# Tuning a minibinder against a CHAT domain-containing protein

The target is a CHAT domain-containing protein from Bacteroidales.

Target sequence: MKDGIICIETEWEHTVKGNRIALHTESLLSFLEKSWNCNVIYRRVATKAELQYYLDRFRNVEYGDYSIFYLSFHGDTHSISLEGEKRDDKIVTLKDLSIMAKGLFTNKFVHFSSCRTLLGSSREIENFKSDTGASYVSGYTKSVDGILSAINDIAYFDQIFRYKKKKALVTTSMEKYYLGLDEKLGFKI

Starting binder: GTDDIEDEMLEIGLSVIKSNGDNKEIKRIFDKMFAAYDQKNIDYDKIYELAIELVKALIRLVPSKREKLKEYLKEIKKEYKKFKKNQ

Modelled complex:
């Protein structure tokens, strides 16, 4: 039975020049797809309504074999941001997201590829896991370089596939083999 | 499923390693688990044998979860028997 990654990434472009910038996320996903023969879904979102639309769509049982939610956004402490929103809707806190994705992440690995999103109290992260059902919530506690975080994202997903999603083995192997990179990025599971 | 059971018993084992100063018996089983999974073609007979070894060790080492772990051992043995029949 094939496993899969659902990637939701923010629209990063907000200028004509910025819209011409190629993103590495699709290349990273293609590499994982070919390396592990896994299924990949990739969607871009700009607004809170678009994010909600896709979260609701991925509740359908046909997406049940996708074990990983890969969330690529601008981030800060216990939050992500949406480039197509203004004022109060621009920042989506972990609490906001837990309401939008209530129960969606049951038995899933949820990975935030965003700066600083896991910085702060573990209580907020545990509440998010409880409300959404997520088995593991991972991400970064520091501002991260885009290339180094992509390397760590590949390493993490590789360990998930290699150790057949056995969470204790994945966390141990990341700590054993990638400690230096993880400390530099503030990687947290 | 038994995948959920295996995942929970591995989490308990990791907790033992962290709380009991790297319990040598559990750590040795984990090292063998890593080696067994780090194969191109996984030998699931070996995985089942290691899972049984792990849960038996945890029954002795974690009295507060003993009844739950005994249930897990029963389910793992049942699934291993099923796996052997489907070979």
């Amino acid at each position: 039975m094939k496993d899969g990654i659902i990637c939701i990434e923010t629209e990063w472009e907000h200028t004509v020049k910025g819209n011409r910038i190629a993103l590495h996320t699709e290349s990273l996903l293609s590499f994982l797809e070919k390396s592990w023969n896994c299924n990949v879904i990739y969607r871009r979102v700009a607004t809170k309504a678009e994010l909600q639309y896709y979260l609701d769509r991925f509740r359908n049982v046909e997406y049940g074999d996708y074990s990983i939610f890969y969330l690529s956004f601008h981030g800060d402490t216990h939050s992500i941001s949406l480039e197509g929103e203004k004022r109060d809707d621009k920042i989506v806190t972990l609490k906001d997201l837990s309401i939008m994705a209530k129960g969606l992440f049951t038995n899933k690995f949820v990975h935030f590829s965003s700066c600083r999103t896991l910085l702060g109290s573990s209580r907020e992260i545990e509440n998010f896991k409880s409300d959404t059902g997520a088995s593991y919530v991972s991400g970064y506690t520091k501002s991260v370089d885009g290339i180094l975080s992509a390397i760590n994202d590949i390493a993490y997903f590789d360990q998930i596939f290699r150790y057949k999603k056995k969470k204790a083995l994945v966390t141990t192997s990341m700590e054993k083999y990638y400690l230096g990179l993880d400390e530099k990025l503030g990687f947290k599971i | 499923g038994t995948d959920d059971i295996e995942d929970e018993m591995l989490e308990i084992g990791l907790s033992v390693i962290k709380s009991n100063g790297d319990n040598k018996e559990i750590k040795r089983i984990f090292d063998k688990m890593f080696a067994a999974y780090d194969q191109k073609n996984i030998d699931y007979d070996k995985i089942y044998e290691l899972a049984i070894e792990l849960v038996k060790a945890l029954i002795r080492l974690v009295p507060s979860k003993r009844e739950k772990l005994k249930e897990y051992l029963k389910e793992i043995k049942k699934e291993y028997k099923k796996f052997k029949k489907n070979q």

All structures and outcomes here are computed, so any change in affinity is a prediction and not a measurement.

## The target's K166 loop and the surface around Y163

Step 1 combines D7E, F34V and D38R. Binder D7 in helix 1 engages the charge and backbone of target K167, F34 in helix 2 covers target Y163, L169, T172 and S173, and the loop residue D38 forms a salt bridge with target R162. Predicted affinity is about the same, so the starting design remains the running best. E7 only grazes the target, and V34 no longer reaches target L169. R38 brings a like charge near target R162 but hydrogen-bonds to target Q159 and Y163, which may offset the losses.

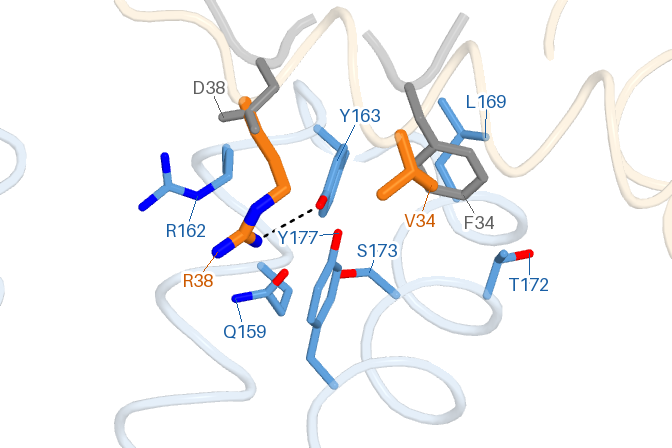
F34V and D38R near target R162, Y163, L169 and T172, with old side chains in gray, new ones in orange and target residues in blue. Throughout, dashed lines are the polar contacts of just the one model drawn; some don't hold up in repeat predictions, and the text doesn't count them.

Step 2 tries E6A alone, removing a helix 1 glutamate that pairs with target K166. The mutation is computed to be neutral and is not kept. A6 still rests against that lysine, and the salt bridge is probably dispensable because binder D3 supplies another.

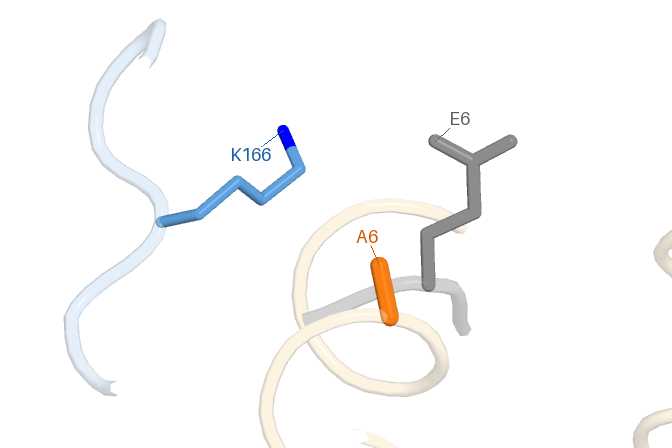
E6A beside target K166.

In step 3, E6M replaces the same glutamate, and F34Y adds a hydroxyl to the ring over target Y163 and L169. No appreciable change in affinity is predicted, and neither is carried forward. M6 lies along target K166, while Y34 hydrogen-bonds to target T172 and reaches target K176, which now also pairs with binder D31. The extra polar contacts apparently bring no net benefit.

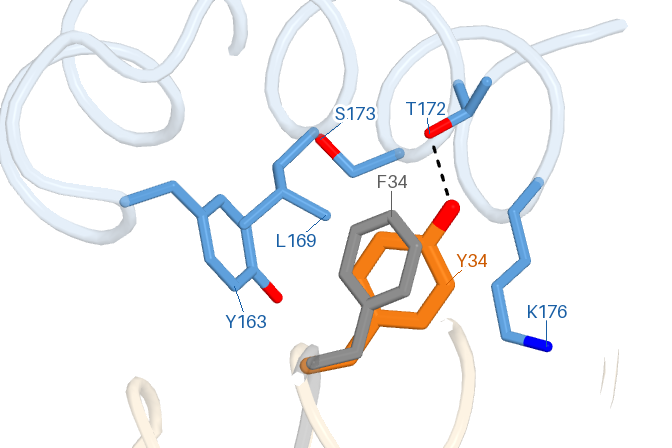
F34Y among target Y163, L169, T172, S173 and K176.

Step 4 pairs D7Y with D38E, altering the aspartates that engage target K167 and R162, respectively. Predicted affinity is lower, and the running best stands. Y7 leans against target K167 without either of the old polar bonds. E38 keeps its charge but turns to target Y163 in place of R162, and binder E11 loses its hydrogen bond to the backbone of target A168. Step 1 tolerated the loss of the same salt bridges, so these alone are unlikely to explain the result.

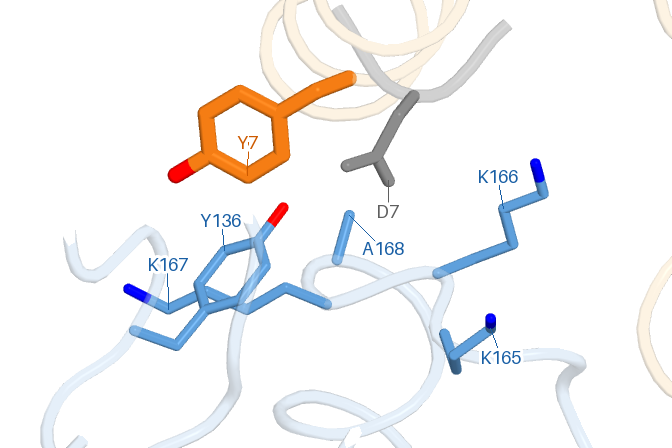
D7Y near target Y136 and K165 through A168.

## Along the target helix from K167 to E175

Step 5 introduces G1S, L14K and I26L. Binder G1 and I26 make no lasting contact with the target, while L14 in helix 1 touches target A168. The result is a predicted gain, and this design becomes the running best. K14 keeps the contact with target A168, lies against T172, hydrogen-bonds to T171 and forms a salt bridge with E175. Lysine suits such a site, with a hydrocarbon stem to cover the surface and a charged tip to reach the acid. It is the likeliest contributor, since S1 and L26 stay clear of the target, though it is not tested alone.

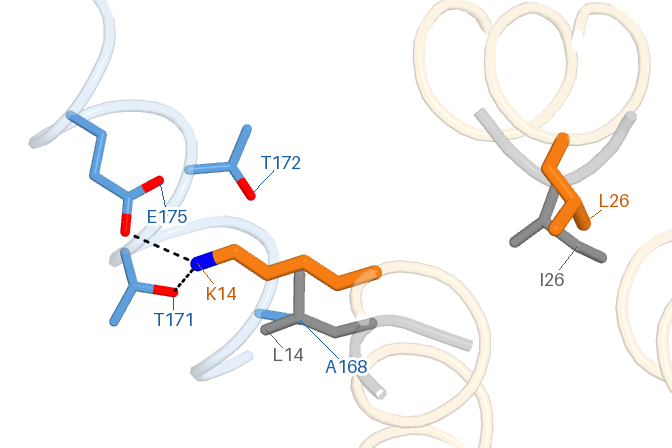
L14K and I26L, with target A168, T171, T172 and E175.

Step 6 makes D4Y, F34Y and Y44Q. Binder D4 has no stable target partner, F34 sits on target Y163, L169 and T172, and Y44 in helix 3 just brushes target K164. A large loss is predicted, and the set is dropped. Y34 keeps the old contacts and adds a hydrogen bond to the backbone of target L169, while Y4 and Q44 make no persistent contact. The interface offers little explanation. F34Y was tolerated in step 3, so the other mutations, or the combination, may be disturbing the binder itself.

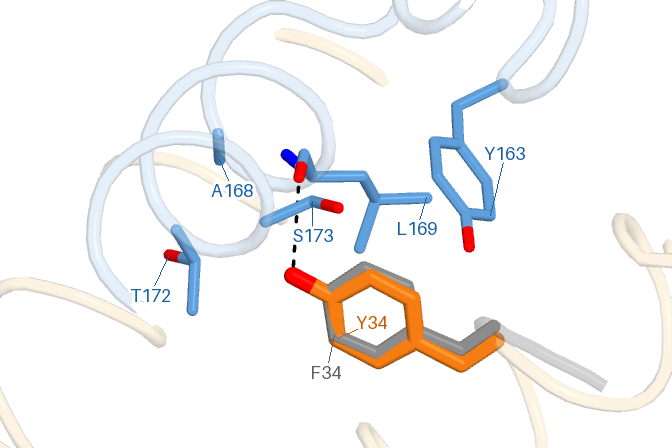
F34Y with target Y163, A168, L169, T172 and S173.

The single mutation in step 7 is E11F, at a helix 1 glutamate that touches target A168 and hydrogen-bonds to its backbone. It is computed to be unfavorable and is not kept. F11 spreads over target Y136, K167 and A168 but cannot make that bond, and binder D7 loses a hydrogen bond to target Y136. This spot, where the target helix begins, seems to prefer a polar partner to more nonpolar surface.

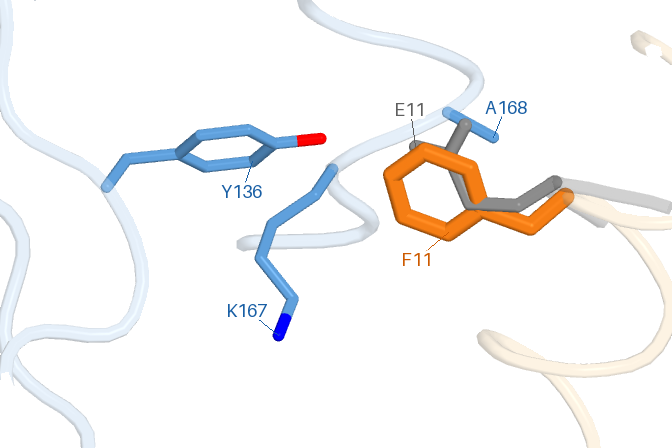
E11F next to target Y136, K167 and A168.

Step 8 combines F34L and D38Y, replacing the ring on target Y163, L169 and T172 and the acid paired with target R162. Predicted affinity is essentially unchanged, and the step 5 design stays. L34 contacts target Y163, L169 and S173, while binder F30 picks up target T172. Y38 lies against target R162 with no salt bridge. The mutations could each be neutral, or they could cancel.

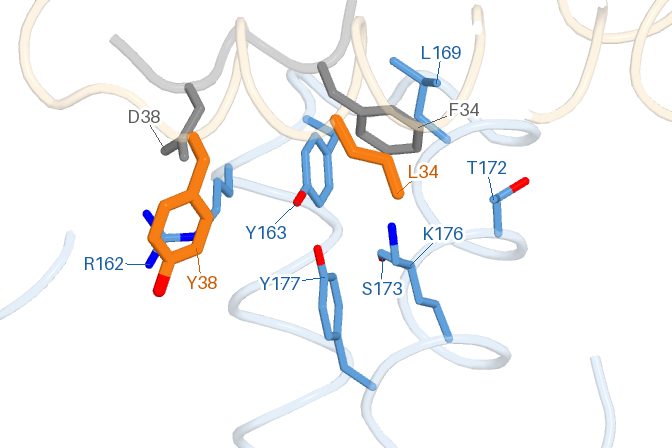
F34L and D38Y near target R162, Y163, L169, T172 and S173.

Step 9 tests K14R with F34D. Binder K14 spans target A168, T171, T172 and E175, and F34 again starts on the patch around target L169. The pair is expected to reduce affinity sharply and is discarded. R14 retains the salt bridge to target E175 but loses the hydrogen bond to T171. D34 touches only target Y163, to which it hydrogen-bonds. A carboxylate on a largely nonpolar patch is the more probable culprit, although the arginine may share the cost.

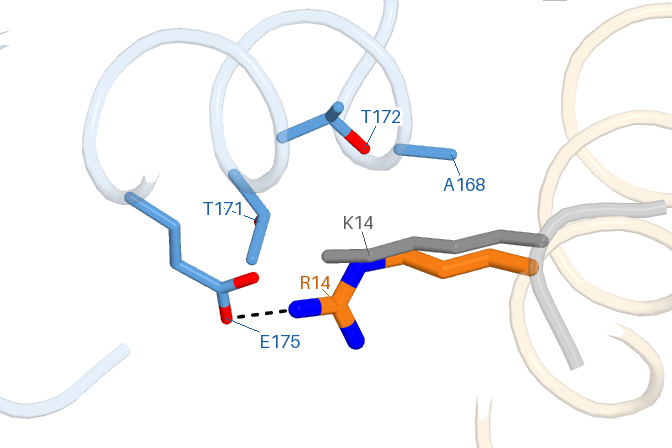
K14R with target A168, T171, T172 and E175.

## Binder Y37 and the charged rim

Step 10 is Y37V, at a helix 2 tyrosine that rests on target Y163, K164 and L169. Predicted affinity is lower, so the tyrosine stays. V37 still reaches all of these, along with target K166, and its backbone hydrogen-bonds to target K164. However, binder D3 loses its salt bridge to target K166, and D7 its bond to the backbone of target K167. The smaller side chain probably fills the site less well and lets the binder shift.

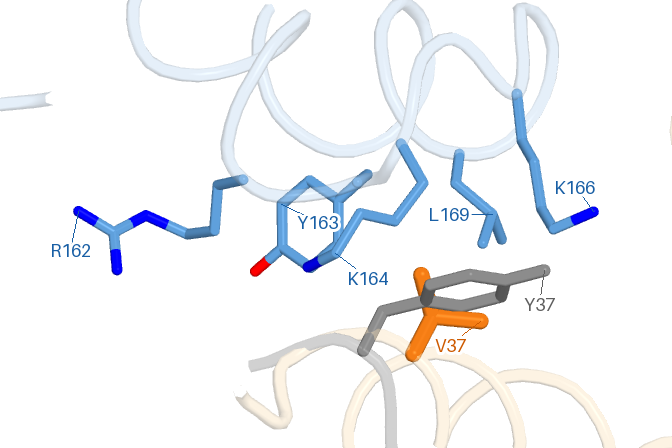
Y37V among target R162, Y163, K164, K166 and L169.

Step 11 brings together E6Y, Y37E and Y44F, changing the acid on target K166, the ring on target Y163, K164 and L169, and the light contact with target K164. Predicted affinity is far lower, and none is retained. The binder cannot be placed reliably on the target, so there are no new contacts to interpret. Given step 10 and the earlier tolerance at position 6, Y37E is the leading suspect, but that is an inference.

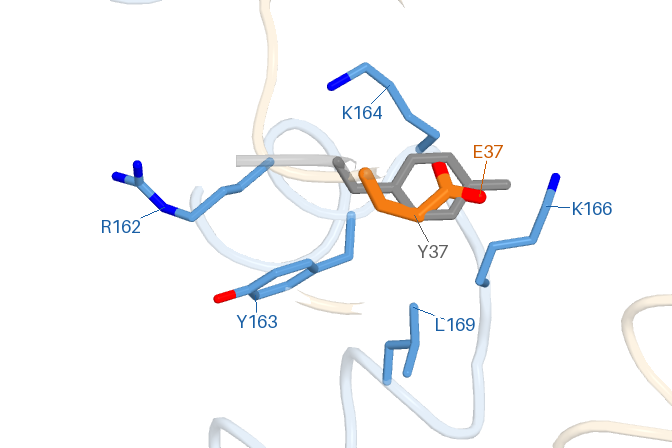
Y37E with target R162, Y163, K164, K166 and L169.

In step 12, E6K, K14E and D38N alter the binder residues that form salt bridges with target K166, E175 and R162, respectively. The combination is computed to be unfavorable and is set aside. K6 still touches target K166, and N38 hydrogen-bonds to target R162 and Y163. E14 hydrogen-bonds to target T172 but puts a negative charge close to E175, while binder D7 and E11 lose their bonds to the target backbone. Poorer charge complementarity is a plausible cause, though no single mutation can be blamed.

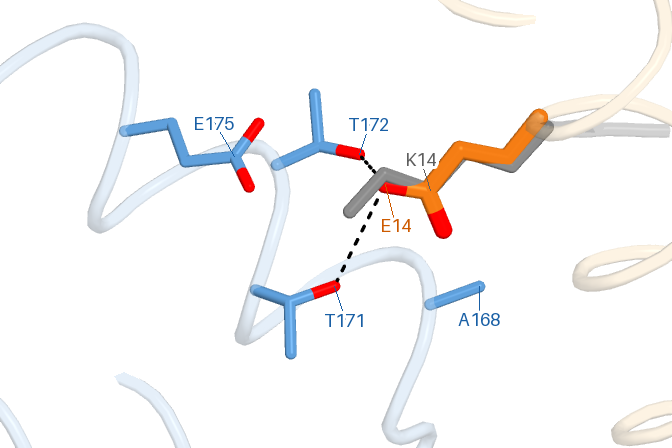
K14E near target A168, T171, T172 and E175.

## The surface around target L169

Step 13 takes F34L by itself, replacing the ring that covers target Y163, L169 and T172. It is expected to enhance affinity and becomes part of the running best. L34 contacts target Y163, L169 and S173. Binder F30 takes up target T172, K14 hydrogen-bonds to that same threonine, and D31 pairs with target K176, although D7 gives up its hydrogen bonds to the target. Leucine seems to keep the patch covered while letting helix 2 settle more closely. The comparison with step 8 suggests that D38Y cancelled this benefit there.

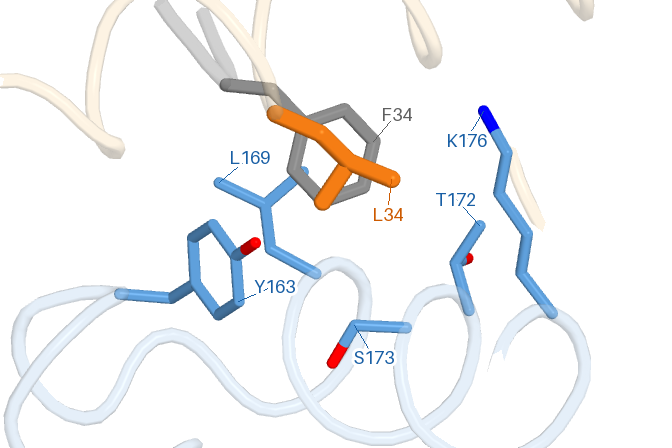
F34L with target Y163, L169, T172, S173 and K176.

Step 14 makes F30D, at the helix 2 ring now lying across target A168, L169 and T172. This is a large predicted loss, and F30 is kept. D30 hardly reaches target L169 and T172, and although binder D7 regains its hydrogen bonds, they do not compensate. A short, charged side chain presumably leaves the nonpolar center of the interface poorly covered.

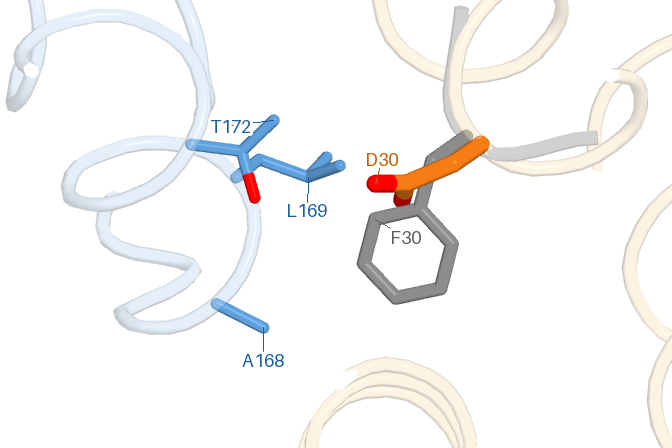
F30D beside target A168, L169 and T172.

Step 15 introduces D7L and E11L. In the running best, binder D7 pairs with target K166, and E11 hydrogen-bonds to the backbone of target A168. The pair is computed to be strongly unfavorable and goes no further. L7 rests against target K166, L11 makes only glancing contact, and binder F30 comes away from target L169 and T172. In keeping with step 7, removing acids from this face of helix 1 appears costly, here perhaps because it also unseats the nonpolar center.

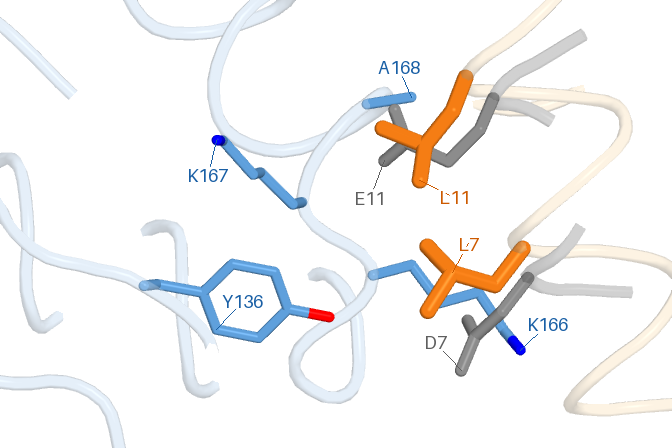
E11L and D7L near target Y136, K166, K167 and A168.

Step 16 combines M33N and V55A. Binder M33 in helix 2 touches target L169, while V55 in helix 3 has no regular contact with the target. Predicted affinity is higher, giving a new running best. N33 still touches target L169, and A55 remains off the interface. Elsewhere, binder D7 engages both the backbone and the charge of target K167, and I42 meets target K164. The mutated residues' own contacts do not explain the gain, which may come from a small adjustment of the binder's helices.

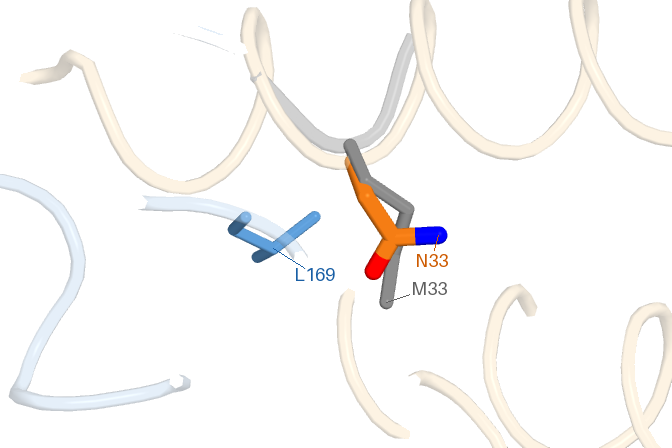
M33N beside target L169.

Step 17 puts asparagines into helix 1 with D3N and L10N. Binder D3 forms a salt bridge with target K166, and L10 lies against target K166 and L169. Predicted affinity is much lower, and both are rejected. N3 keeps a hydrogen bond to target K166, but N10 touches only target A168, and binder D7 and E11 lose their bonds to target K167 and A168. Leucine may hold helix 1 in register, although the lost charge at position 3 could matter too.

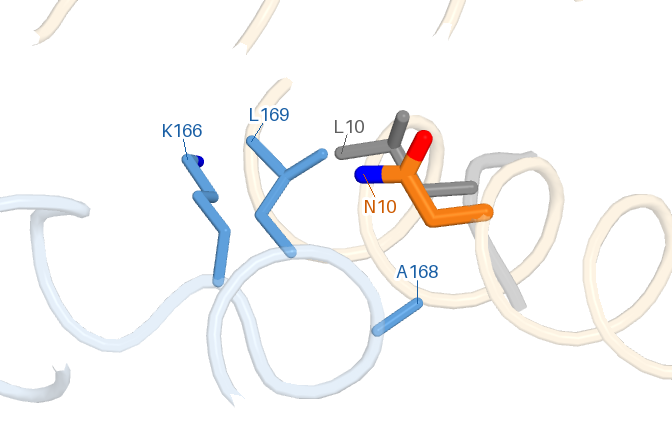
L10N near target K166, A168 and L169.

## The complex as a whole

The best design overall comes from step 16 and carries G1S, L14K, I26L, M33N, F34L and V55A. Its interface is modelled with confidence, and its predicted affinity is far higher than that of the starting design.

Final binder: STDDIEDEMLEIGKSVIKSNGDNKELKRIFDKNLAAYDQKNIDYDKIYELAIELAKALIRLVPSKREKLKEYLKEIKKEYKKFKKNQ

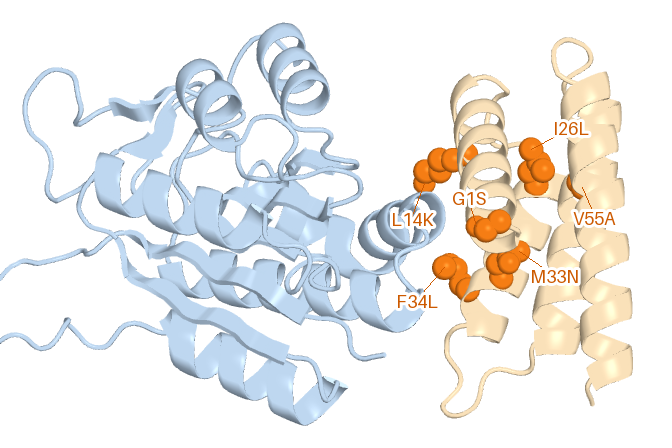
The whole final complex, with the target in pale blue, the binder in pale orange and side chains that differ from the start as orange spheres.

The predictions favor a nonpolar center over target Y163, A168, L169 and T172, built from binder F30, L34 and Y37, with L10 probably supporting it. Position 34 does better with leucine than with phenylalanine, and position 37 better with tyrosine than with valine. Every design with an acid at binder position 30, 34 or 37 shows a large predicted loss, though only F30D is tested alone.

Around that center, the predictions favor charges that complement the target: binder D3 and D7 facing target K166 and K167, D38 facing target R162, and K14 reaching target E175. Binder E11 is best left in place to bond with the backbone of target A168, whereas the salt bridge from binder E6 appears optional. The changes to avoid are hydrophobic replacements at binder positions 7 and 11, a negative charge beside target E175, and acids in the nonpolar center.